The target was the bacterial small ribosomal subunit protein uS8: MNKVADALTRLRNALKIKKSEVFLPYSKLVFSIFKILESNKLVAKVEIVKIEKVKAKKIKKEEINPTEIKVILKYDKKRFFPICQIKMISREGLRVYLKAKELKSFLGGRGLLIVSTSSGLMTDQEAREKGVGGEIVCKID

The starting design was a 64-residue minibinder: SSEDDRRVFNVSFPVLRRQREAAGGRPLSPRLVREILAIMQAIVPISQEAFDRILARLEREFTQ

This is the structural model for those sequences.
């Protein structure tokens, strides 16, 4: 969760100053979230970038192999893009789990919920279609 | 909107019911009720007036 919150903060800051891209430390969860954003056309591209590490003395080459996530940002003035708000919903101390029926109650709401289900991360729409519930990770408007 | 108010109530109620069942049927703390409603408001924004009204109903139901 801390890694997701940090990544979303970096995204939010980059959007504020209209950067063309942002780099995030790799995390499987962060990558999964951002691929969902890419699939929903909220960012232009999400890719893994490997950074050539060993520039110094080369003491332990394989100990450090930083991988980053490169996110190419998309600004569309015609519609509600770029992303206006990103809100973490579940956090340490309070996890929010909704059943599939309860997700239906938010049908037609604005924005997109990212839901962690037993079948993986997906949008609230995908979760409703599959008839599953899950933990609400964040809301993106 | 009044539709959003209804949605927030209709999701908050069963979530809180499950919390009370997990607690063995004991009254929930007012803080927990407020926190759950605040989370639902983060998902579907409602006015402060609606929040306070719904909170009062949920507290009456779950904290007594």
């Amino acid at each position: 969760m801390n890694k997701v919150a940090d990544a979303l903060t970096r995204l939010r800051n980059a959007l504020k100053i209209k950067k063309s891209e942002v780099f995030l430390p790799y995390s499987k969860l962060v990558f999964s979230i951002f691929k969902i954003l890419e699939s929903n056309k909220l960012v232009a591209k999400v890719e893994i970038v490997k950074i050539e590490k060993v520039k110094a003395k080369k003491i332990k080459k394989e100990e450090i192999n930083p991988t980053e996530i490169k996110v190419i940002l998309k600004y569309d003035k015609k519609r509600f893009f770029p992303i206006c708000q990103i809100k973490m919903i579940s956090r340490e101390g309070l996890r929010v789990y909704l059943k599939a029926k309860e997700l239906k109650s938010f049908l037609g709401g604005r924005g997109l919920l990212i839901v962690s289900t037993s079948s993986g991360l997906m949008t609230d729409q995908e979760a409703r279609e599959k008839g599953v519930g899950g933990e609400i990770v964040c809301k993106i408007d | 909107s009044s539709e959003d108010d209804r949605r927030v109530f209709n999701v908050s109620f069963p979530v809180l019911r499950r919390q009370r069942e997990a607690a063995g049927g004991r009254p929930l703390s007012p803080r927990l009720v407020r926190e759950i409603l605040a989370i639902m408001q983060a998902i579907v924004p409602i006015s402060q007036e609606a929040f306070d009204r719904i909170l009062a109903r949920l507290e009456r139901e779950f904290t007594q």

The site combined a hydrophobic surface, formed by the target's Ile89, Leu94, Val96, Phe106 and Leu113, with charged residues such as Lys99, Glu102 and Lys139. From the binder's first helix, Val11 lay against Phe106, Pro14 and Arg18 met Glu102, and Arg7 hydrogen-bonded to the Leu107 backbone. Ile36, Ile39 and Ile43 of its second helix, with Val44 in the following loop, covered the hydrophobic surface. All structures and effects on binding described here were computed, and none was tested experimentally.

The variant combining Val15Ala and Met40Arg was predicted to bind far worse than the starting design, the first template. The binder's Val15 had grazed the target's Tyr97 and Leu98, and Met40 had brushed Val96, Leu98 and Phe106. The variant could not be placed reliably. A charge among those nonpolar groups may have been costly, but the swaps could not be judged separately.

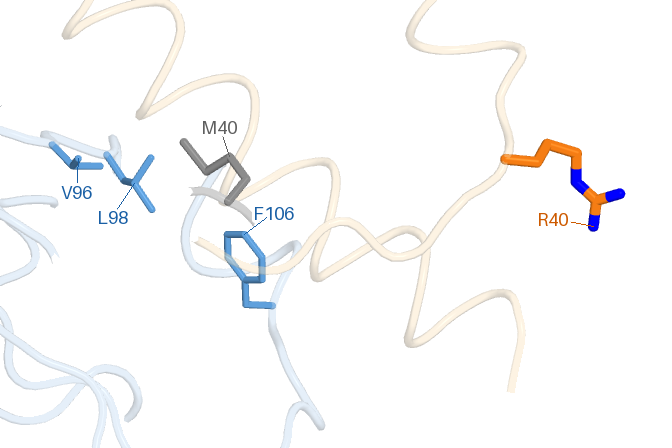
Met40Arg, laid onto the template's pose near the target's Val96, Leu98 and Phe106, with the old side chain gray, the new one orange and target residues blue. Only one of the repeated predictions is pictured each time, with dashes for its possible hydrogen bonds; the text follows the consensus of the predictions, so the two can differ.

Modelled with the target, the Pro14Val variant seemed no different as a binder. Valine touched the target's Glu102 more lightly than proline had, while the binder's Arg7 traded its hydrogen bond to Leu107 for contact with Phe106.

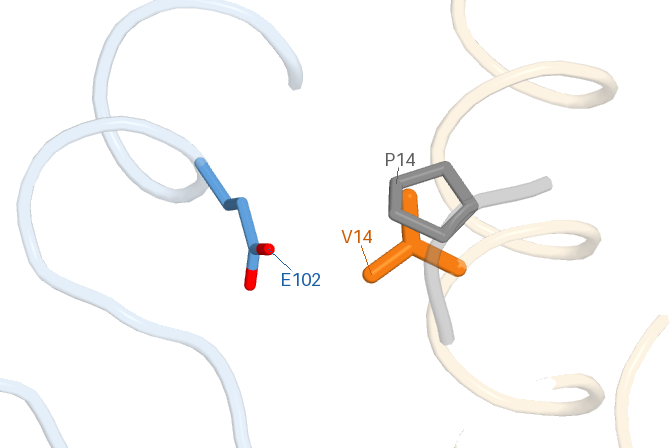
Pro14Val beside the target's Glu102.

With Val15Glu and Arg18Lys present, predicted binding was greatly diminished, and no dependable pose emerged. The binder's Arg18 had formed a salt bridge with the target's Glu102 while lying against the like-charged Lys99. The shorter lysine might have served that role poorly, or glutamate might have been unwelcome beside Tyr97 and Leu98.

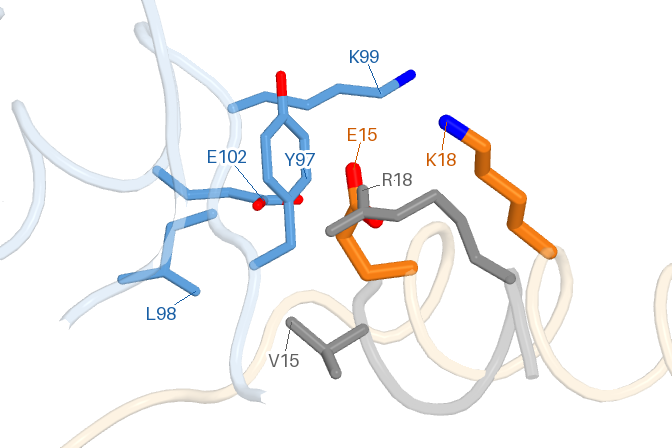
Val15Glu and Arg18Lys, laid onto the template's pose near the target's Tyr97, Leu98, Lys99 and Glu102.

With Pro14Lys, the binder's modelled hold was essentially unchanged. Lysine rested against the target's Glu102 as proline had, but formed no salt bridge despite the opposite charge.

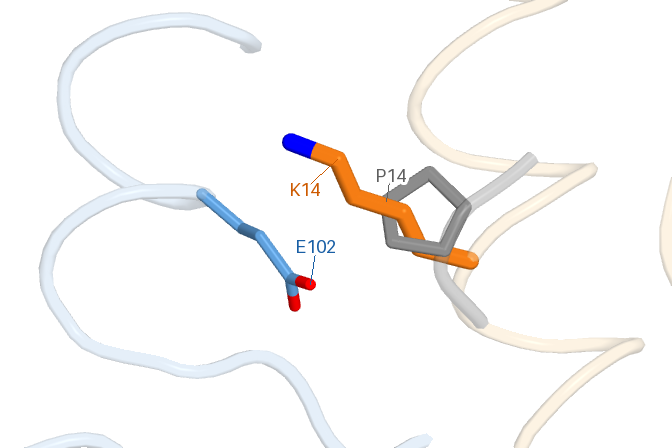
Pro14Lys beside the target's Glu102.

The Pro14Asn variant was also predicted to bind about as well as the template. Asparagine only skimmed the target's Glu102, which picked up contact with the binder's Val11. Position 14 seemed to tolerate quite different chemistries, and its proline stayed.

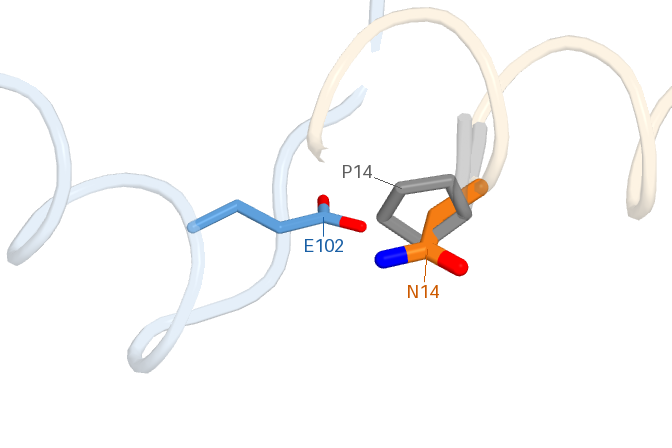
Pro14Asn beside the target's Glu102.

The Gln19Lys variant emerged from modelling as a stronger binder and became the template. Gln19, in the binder's first helix, had made no lasting contact, whereas lysine hydrogen-bonded to the backbone of the target's Arg95. Its length and terminal amine presumably suited reaching a carbonyl in that loop.

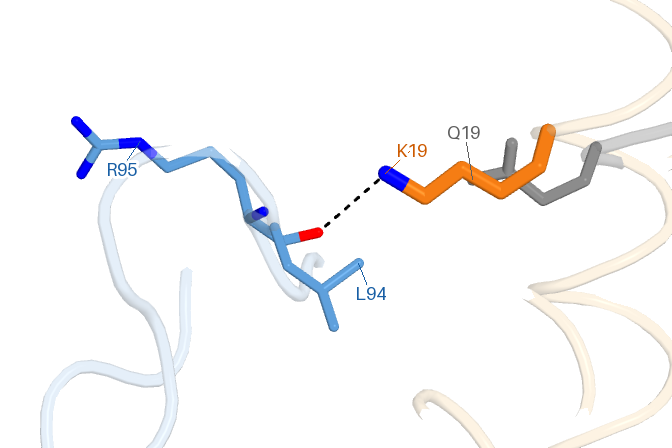
Gln19Lys near the target's Leu94 and Arg95.

In the presence of Ala42Tyr, computed binding was enhanced, and this swap too was carried forward. Alanine, in the binder's second helix, had scarcely reached the target's Lys87 and Lys139. Tyrosine lay against both, along with Gln85 and Ile89, and its backbone hydrogen-bonded to Lys139. The ring probably filled vacant space against the lysines' hydrocarbon stems.

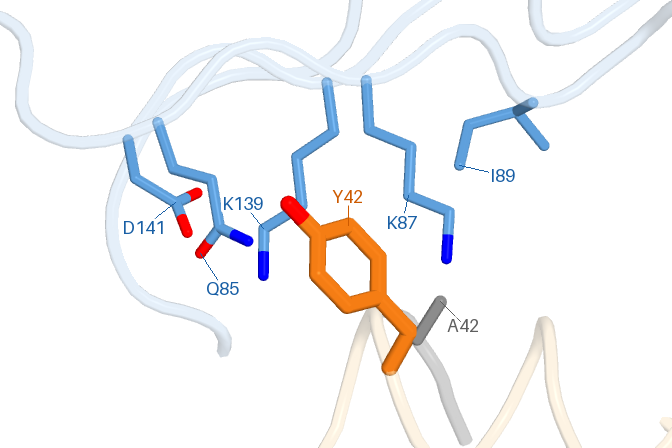
Ala42Tyr among the target's Gln85, Lys87, Ile89, Lys139 and Asp141.

With Arg18Tyr, the predicted hold loosened sharply. Tyrosine kept contact with the target's Lys99 and hydrogen-bonded to Glu102, but arginine's salt bridge was gone, as was the hydrogen bond it made in this template to the Tyr97 backbone. The binder's Tyr42 also lost Gln85 and Lys139. New contacts elsewhere, including a salt bridge from the binder's Asp4 to the target's Arg110, apparently could not compensate.

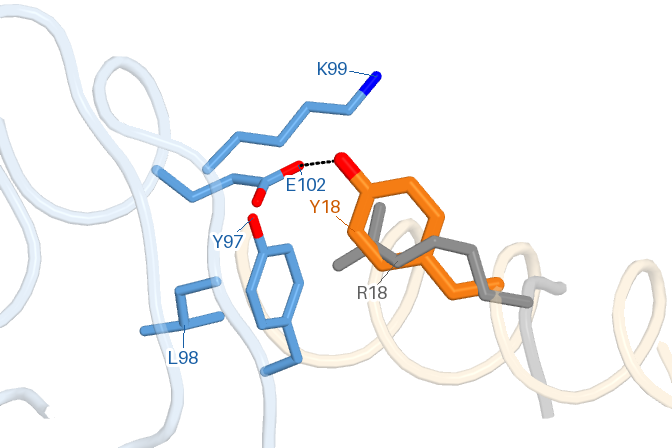
Arg18Tyr near the target's Tyr97, Leu98, Lys99 and Glu102.

The variant carrying Ile43Thr and Val44Ala was predicted to bind far worse, and its position on the target was uncertain. Both original side chains had pressed against the target's Phe106, with Ile43 also reaching Leu113. Shrinking both, and making one polar, probably left that surface poorly covered.

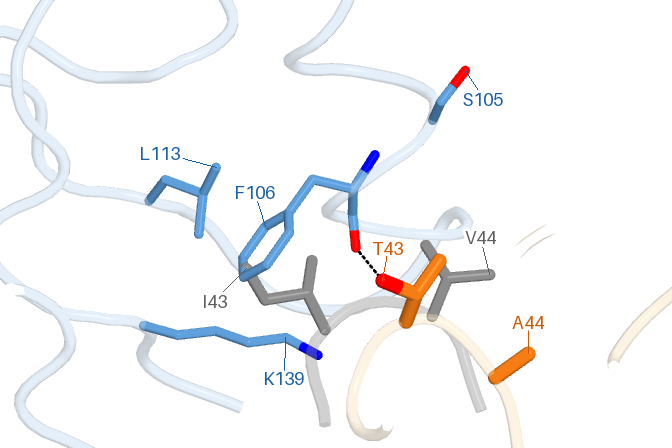
Ile43Thr and Val44Ala near the target's Ser105, Phe106, Leu113 and Lys139.

Val44Ala alone also gave a much weaker binder in the model. Alanine still touched the target's Phe106, but the binder's Met40 no longer did, suggesting that bulk at 44 supported the surrounding packing. Because this swap was so costly by itself, the preceding variant revealed little about Ile43Thr.

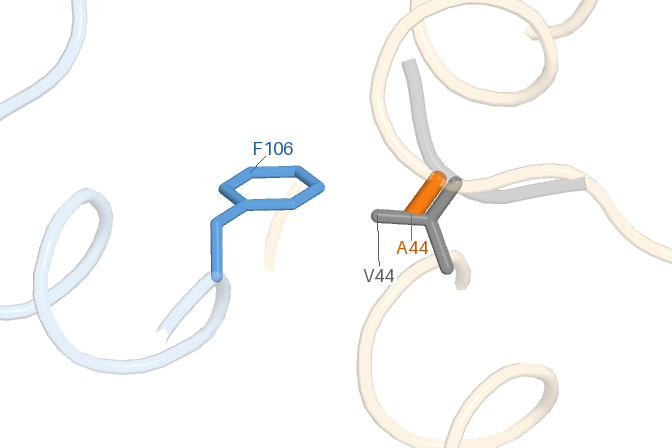
Val44Ala against the target's Phe106.

With Ile36Phe and Val44Leu together, predicted binding improved, and both entered the template. Phe36 spanned the target's Leu94 and Val96, where isoleucine had engaged just Leu94, and the binder's Leu32 now met Leu94 too. Leu44 kept the contact with Phe106. Fuller hydrophobic coverage seemed to outweigh the loss of backbone hydrogen bonds from the binder's Tyr42 and Ile43 to Lys139, though neither swap could be credited alone.

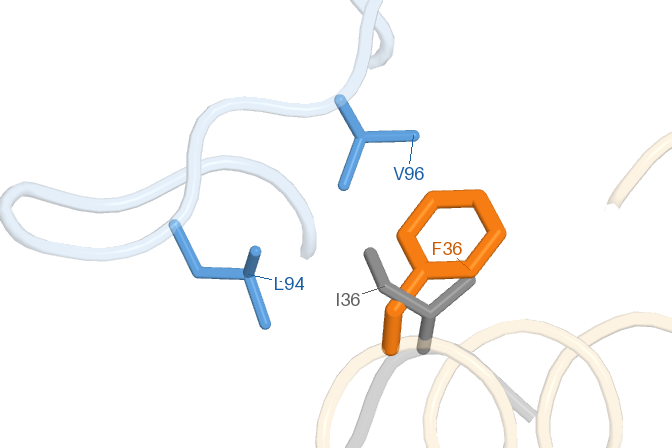
Ile36Phe against the target's Leu94 and Val96.

Tyr42Asp left the computed hold much as it was. Aspartate gave up tyrosine's hydrogen bond to the target's Gln85 and its packing against Ile89 and Lys139, but formed a salt bridge with Lys87. The backbone bonds to Lys139 returned, while the binder's Glu35 lost its salt bridge to Arg91. Charge pairing seemed a fair substitute for aromatic packing here, but the template kept tyrosine.

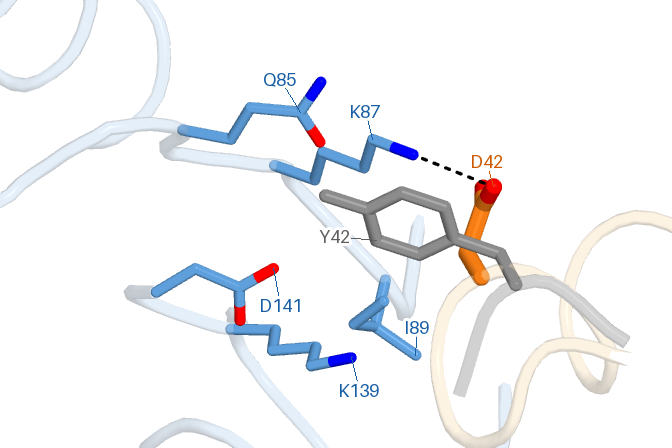
Tyr42Asp among the target's Gln85, Lys87, Ile89, Lys139 and Asp141.

The Val15Ala and Phe36Tyr variant was expected to bind far worse. Ala15 lost valine's light contacts, Tyr36 kept the target's Leu94 but not Val96, and the binder's Arg18 released the Tyr97 backbone. A hydroxyl may have suited that nonpolar patch poorly. Equally, every variant altering Val15 had fared badly, though always alongside another swap.

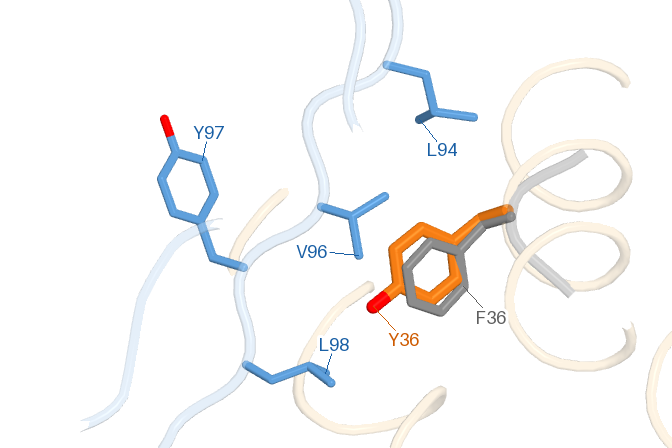
Phe36Tyr near the target's Leu94, Val96, Tyr97 and Leu98.

In the modelled complex, the Glu35Tyr variant looked a much weaker binder. Glutamate, in the second helix, had paired with the target's Arg91, whereas tyrosine settled against Leu94. Extra hydrophobic contact apparently could not replace an acidic group near this basic loop.

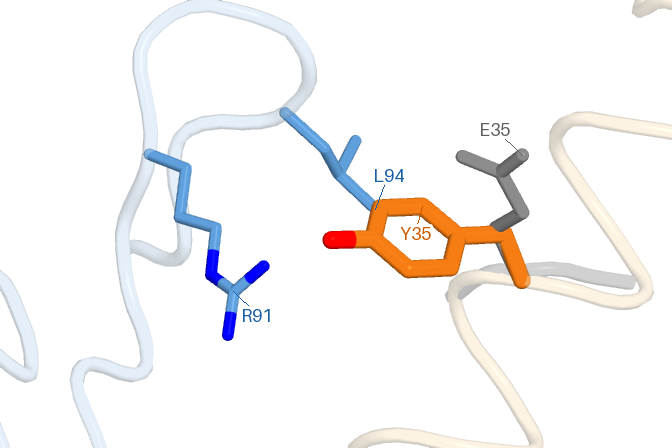
Glu35Tyr near the target's Arg91 and Leu94.

In the presence of Phe36Gln, predicted binding fell steeply. Glutamine merely brushed the target's Leu94, Arg95 and Val96, the binder's Leu32 left Leu94, and Glu35 lost Arg91. The backbone bonds to Lys139 reappeared, as they had in the Tyr36 variant, without rescuing the design. Position 36 seemed to need a nonpolar side chain.

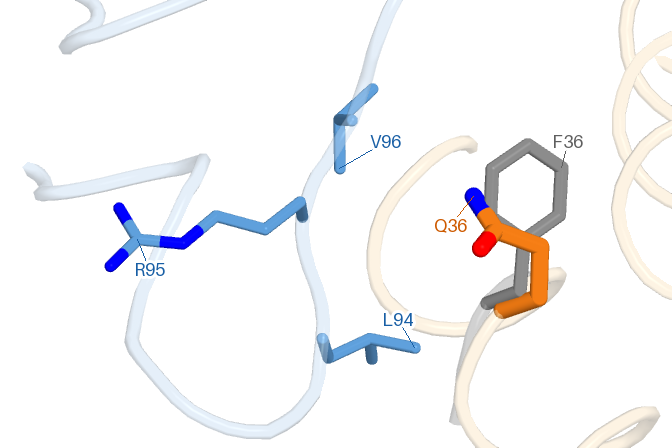
Phe36Gln near the target's Leu94, Arg95 and Val96.

With Arg7Asn, the modelled hold was about the same, so arginine stayed. In this template it had only grazed the target's Ser105 and Leu107. Asparagine nestled against Ser105 and hydrogen-bonded to its backbone, but this contact at the edge of the interface seemed to add little.

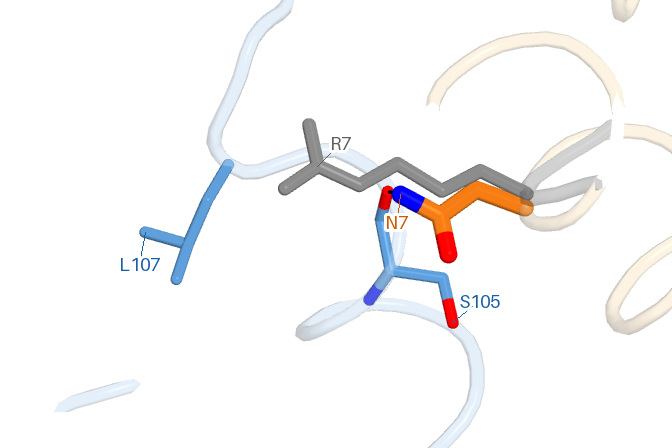
Arg7Asn near the target's Ser105 and Leu107.

The Glu35Asp variant was predicted to bind about as well as the template, which kept glutamate. The shorter aspartate lost the salt bridge to the target's Arg91 and only skimmed Leu94. The bridge itself therefore seemed dispensable, and a negative charge near the loop may have been enough.

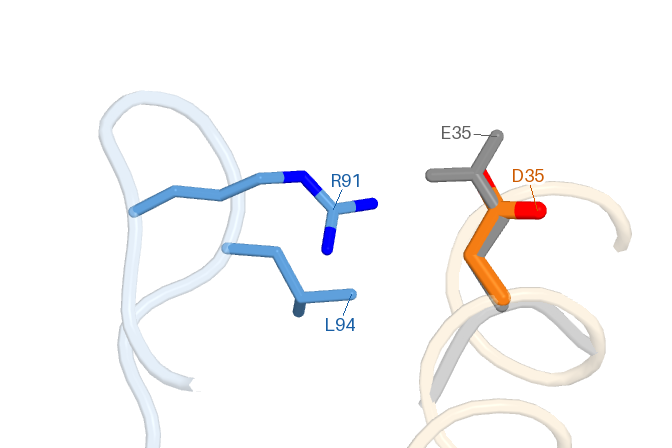
Glu35Asp near the target's Arg91 and Leu94.

The variant with Pro14Val and Glu35Gly was modelled as a far weaker binder. Val14 again touched the target's Glu102 only lightly, Gly35 could not pair with Arg91, and the binder's Leu32 lost Leu94. Since Pro14Val had been neutral on an earlier template, suspicion fell on glycine, which removed the charge and tends to destabilize helices.

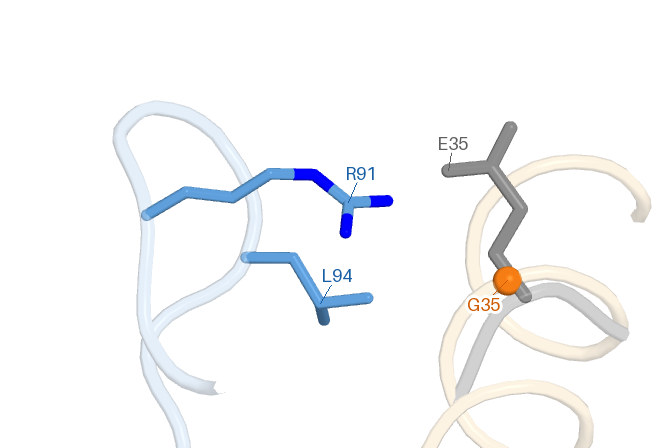
Glu35Gly near the target's Arg91 and Leu94.

With Val11Ile and Met40Tyr, computed binding was greatly diminished, and the variant found no convincing pose. The binder's Val11 had lain against the target's Glu102 and Phe106, and Met40 against Phe106. Larger side chains may have crowded that ring, but without a pose or separate swaps the cause remained open.

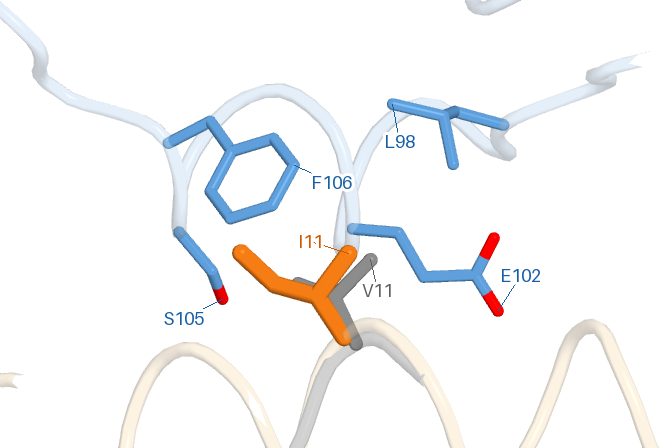
Val11Ile, laid onto the template's pose near the target's Leu98, Glu102, Ser105 and Phe106.

The best design carried Gln19Lys, Ile36Phe, Ala42Tyr and Val44Leu, and was predicted to bind far better than the start, with a confidently modelled interface: SSEDDRRVFNVSFPVLRRKREAAGGRPLSPRLVREFLAIMQYILPISQEAFDRILARLEREFTQ

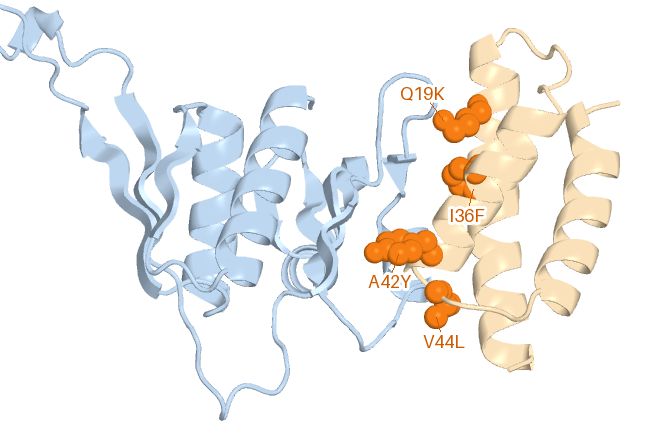
The final complex, with the target pale blue, the binder pale orange and the side chains that differ from the start as orange spheres.

Overall, the predictions favored thorough nonpolar coverage of the target's hydrophobic surface. The binder's Leu32, Phe36 and Ile39 covered Leu94, with the latter two reaching Val96, while Val11, Met40, Ile43 and Leu44 surrounded Phe106. Position 36 did best with phenylalanine and 44 with leucine, a gain seen only with the two together. Glutamine at 36 and alanine at 44 were changes to avoid. Val11, Val15, Met40 and Ile43 seemed safest left alone, although each was changed only in combination.

Around that core, the predictions favored arginine at binder position 18, pairing with the target's Glu102, lysine at 19, reaching the Arg95 backbone, and an acidic residue at 35, near Arg91. Tyrosine at 18 or 35 was disfavored, as probably was glycine at 35. Position 42 could meet the target's Lys87 with either tyrosine or aspartate, while positions 7 and 14 accepted the alternatives tried with little predicted effect.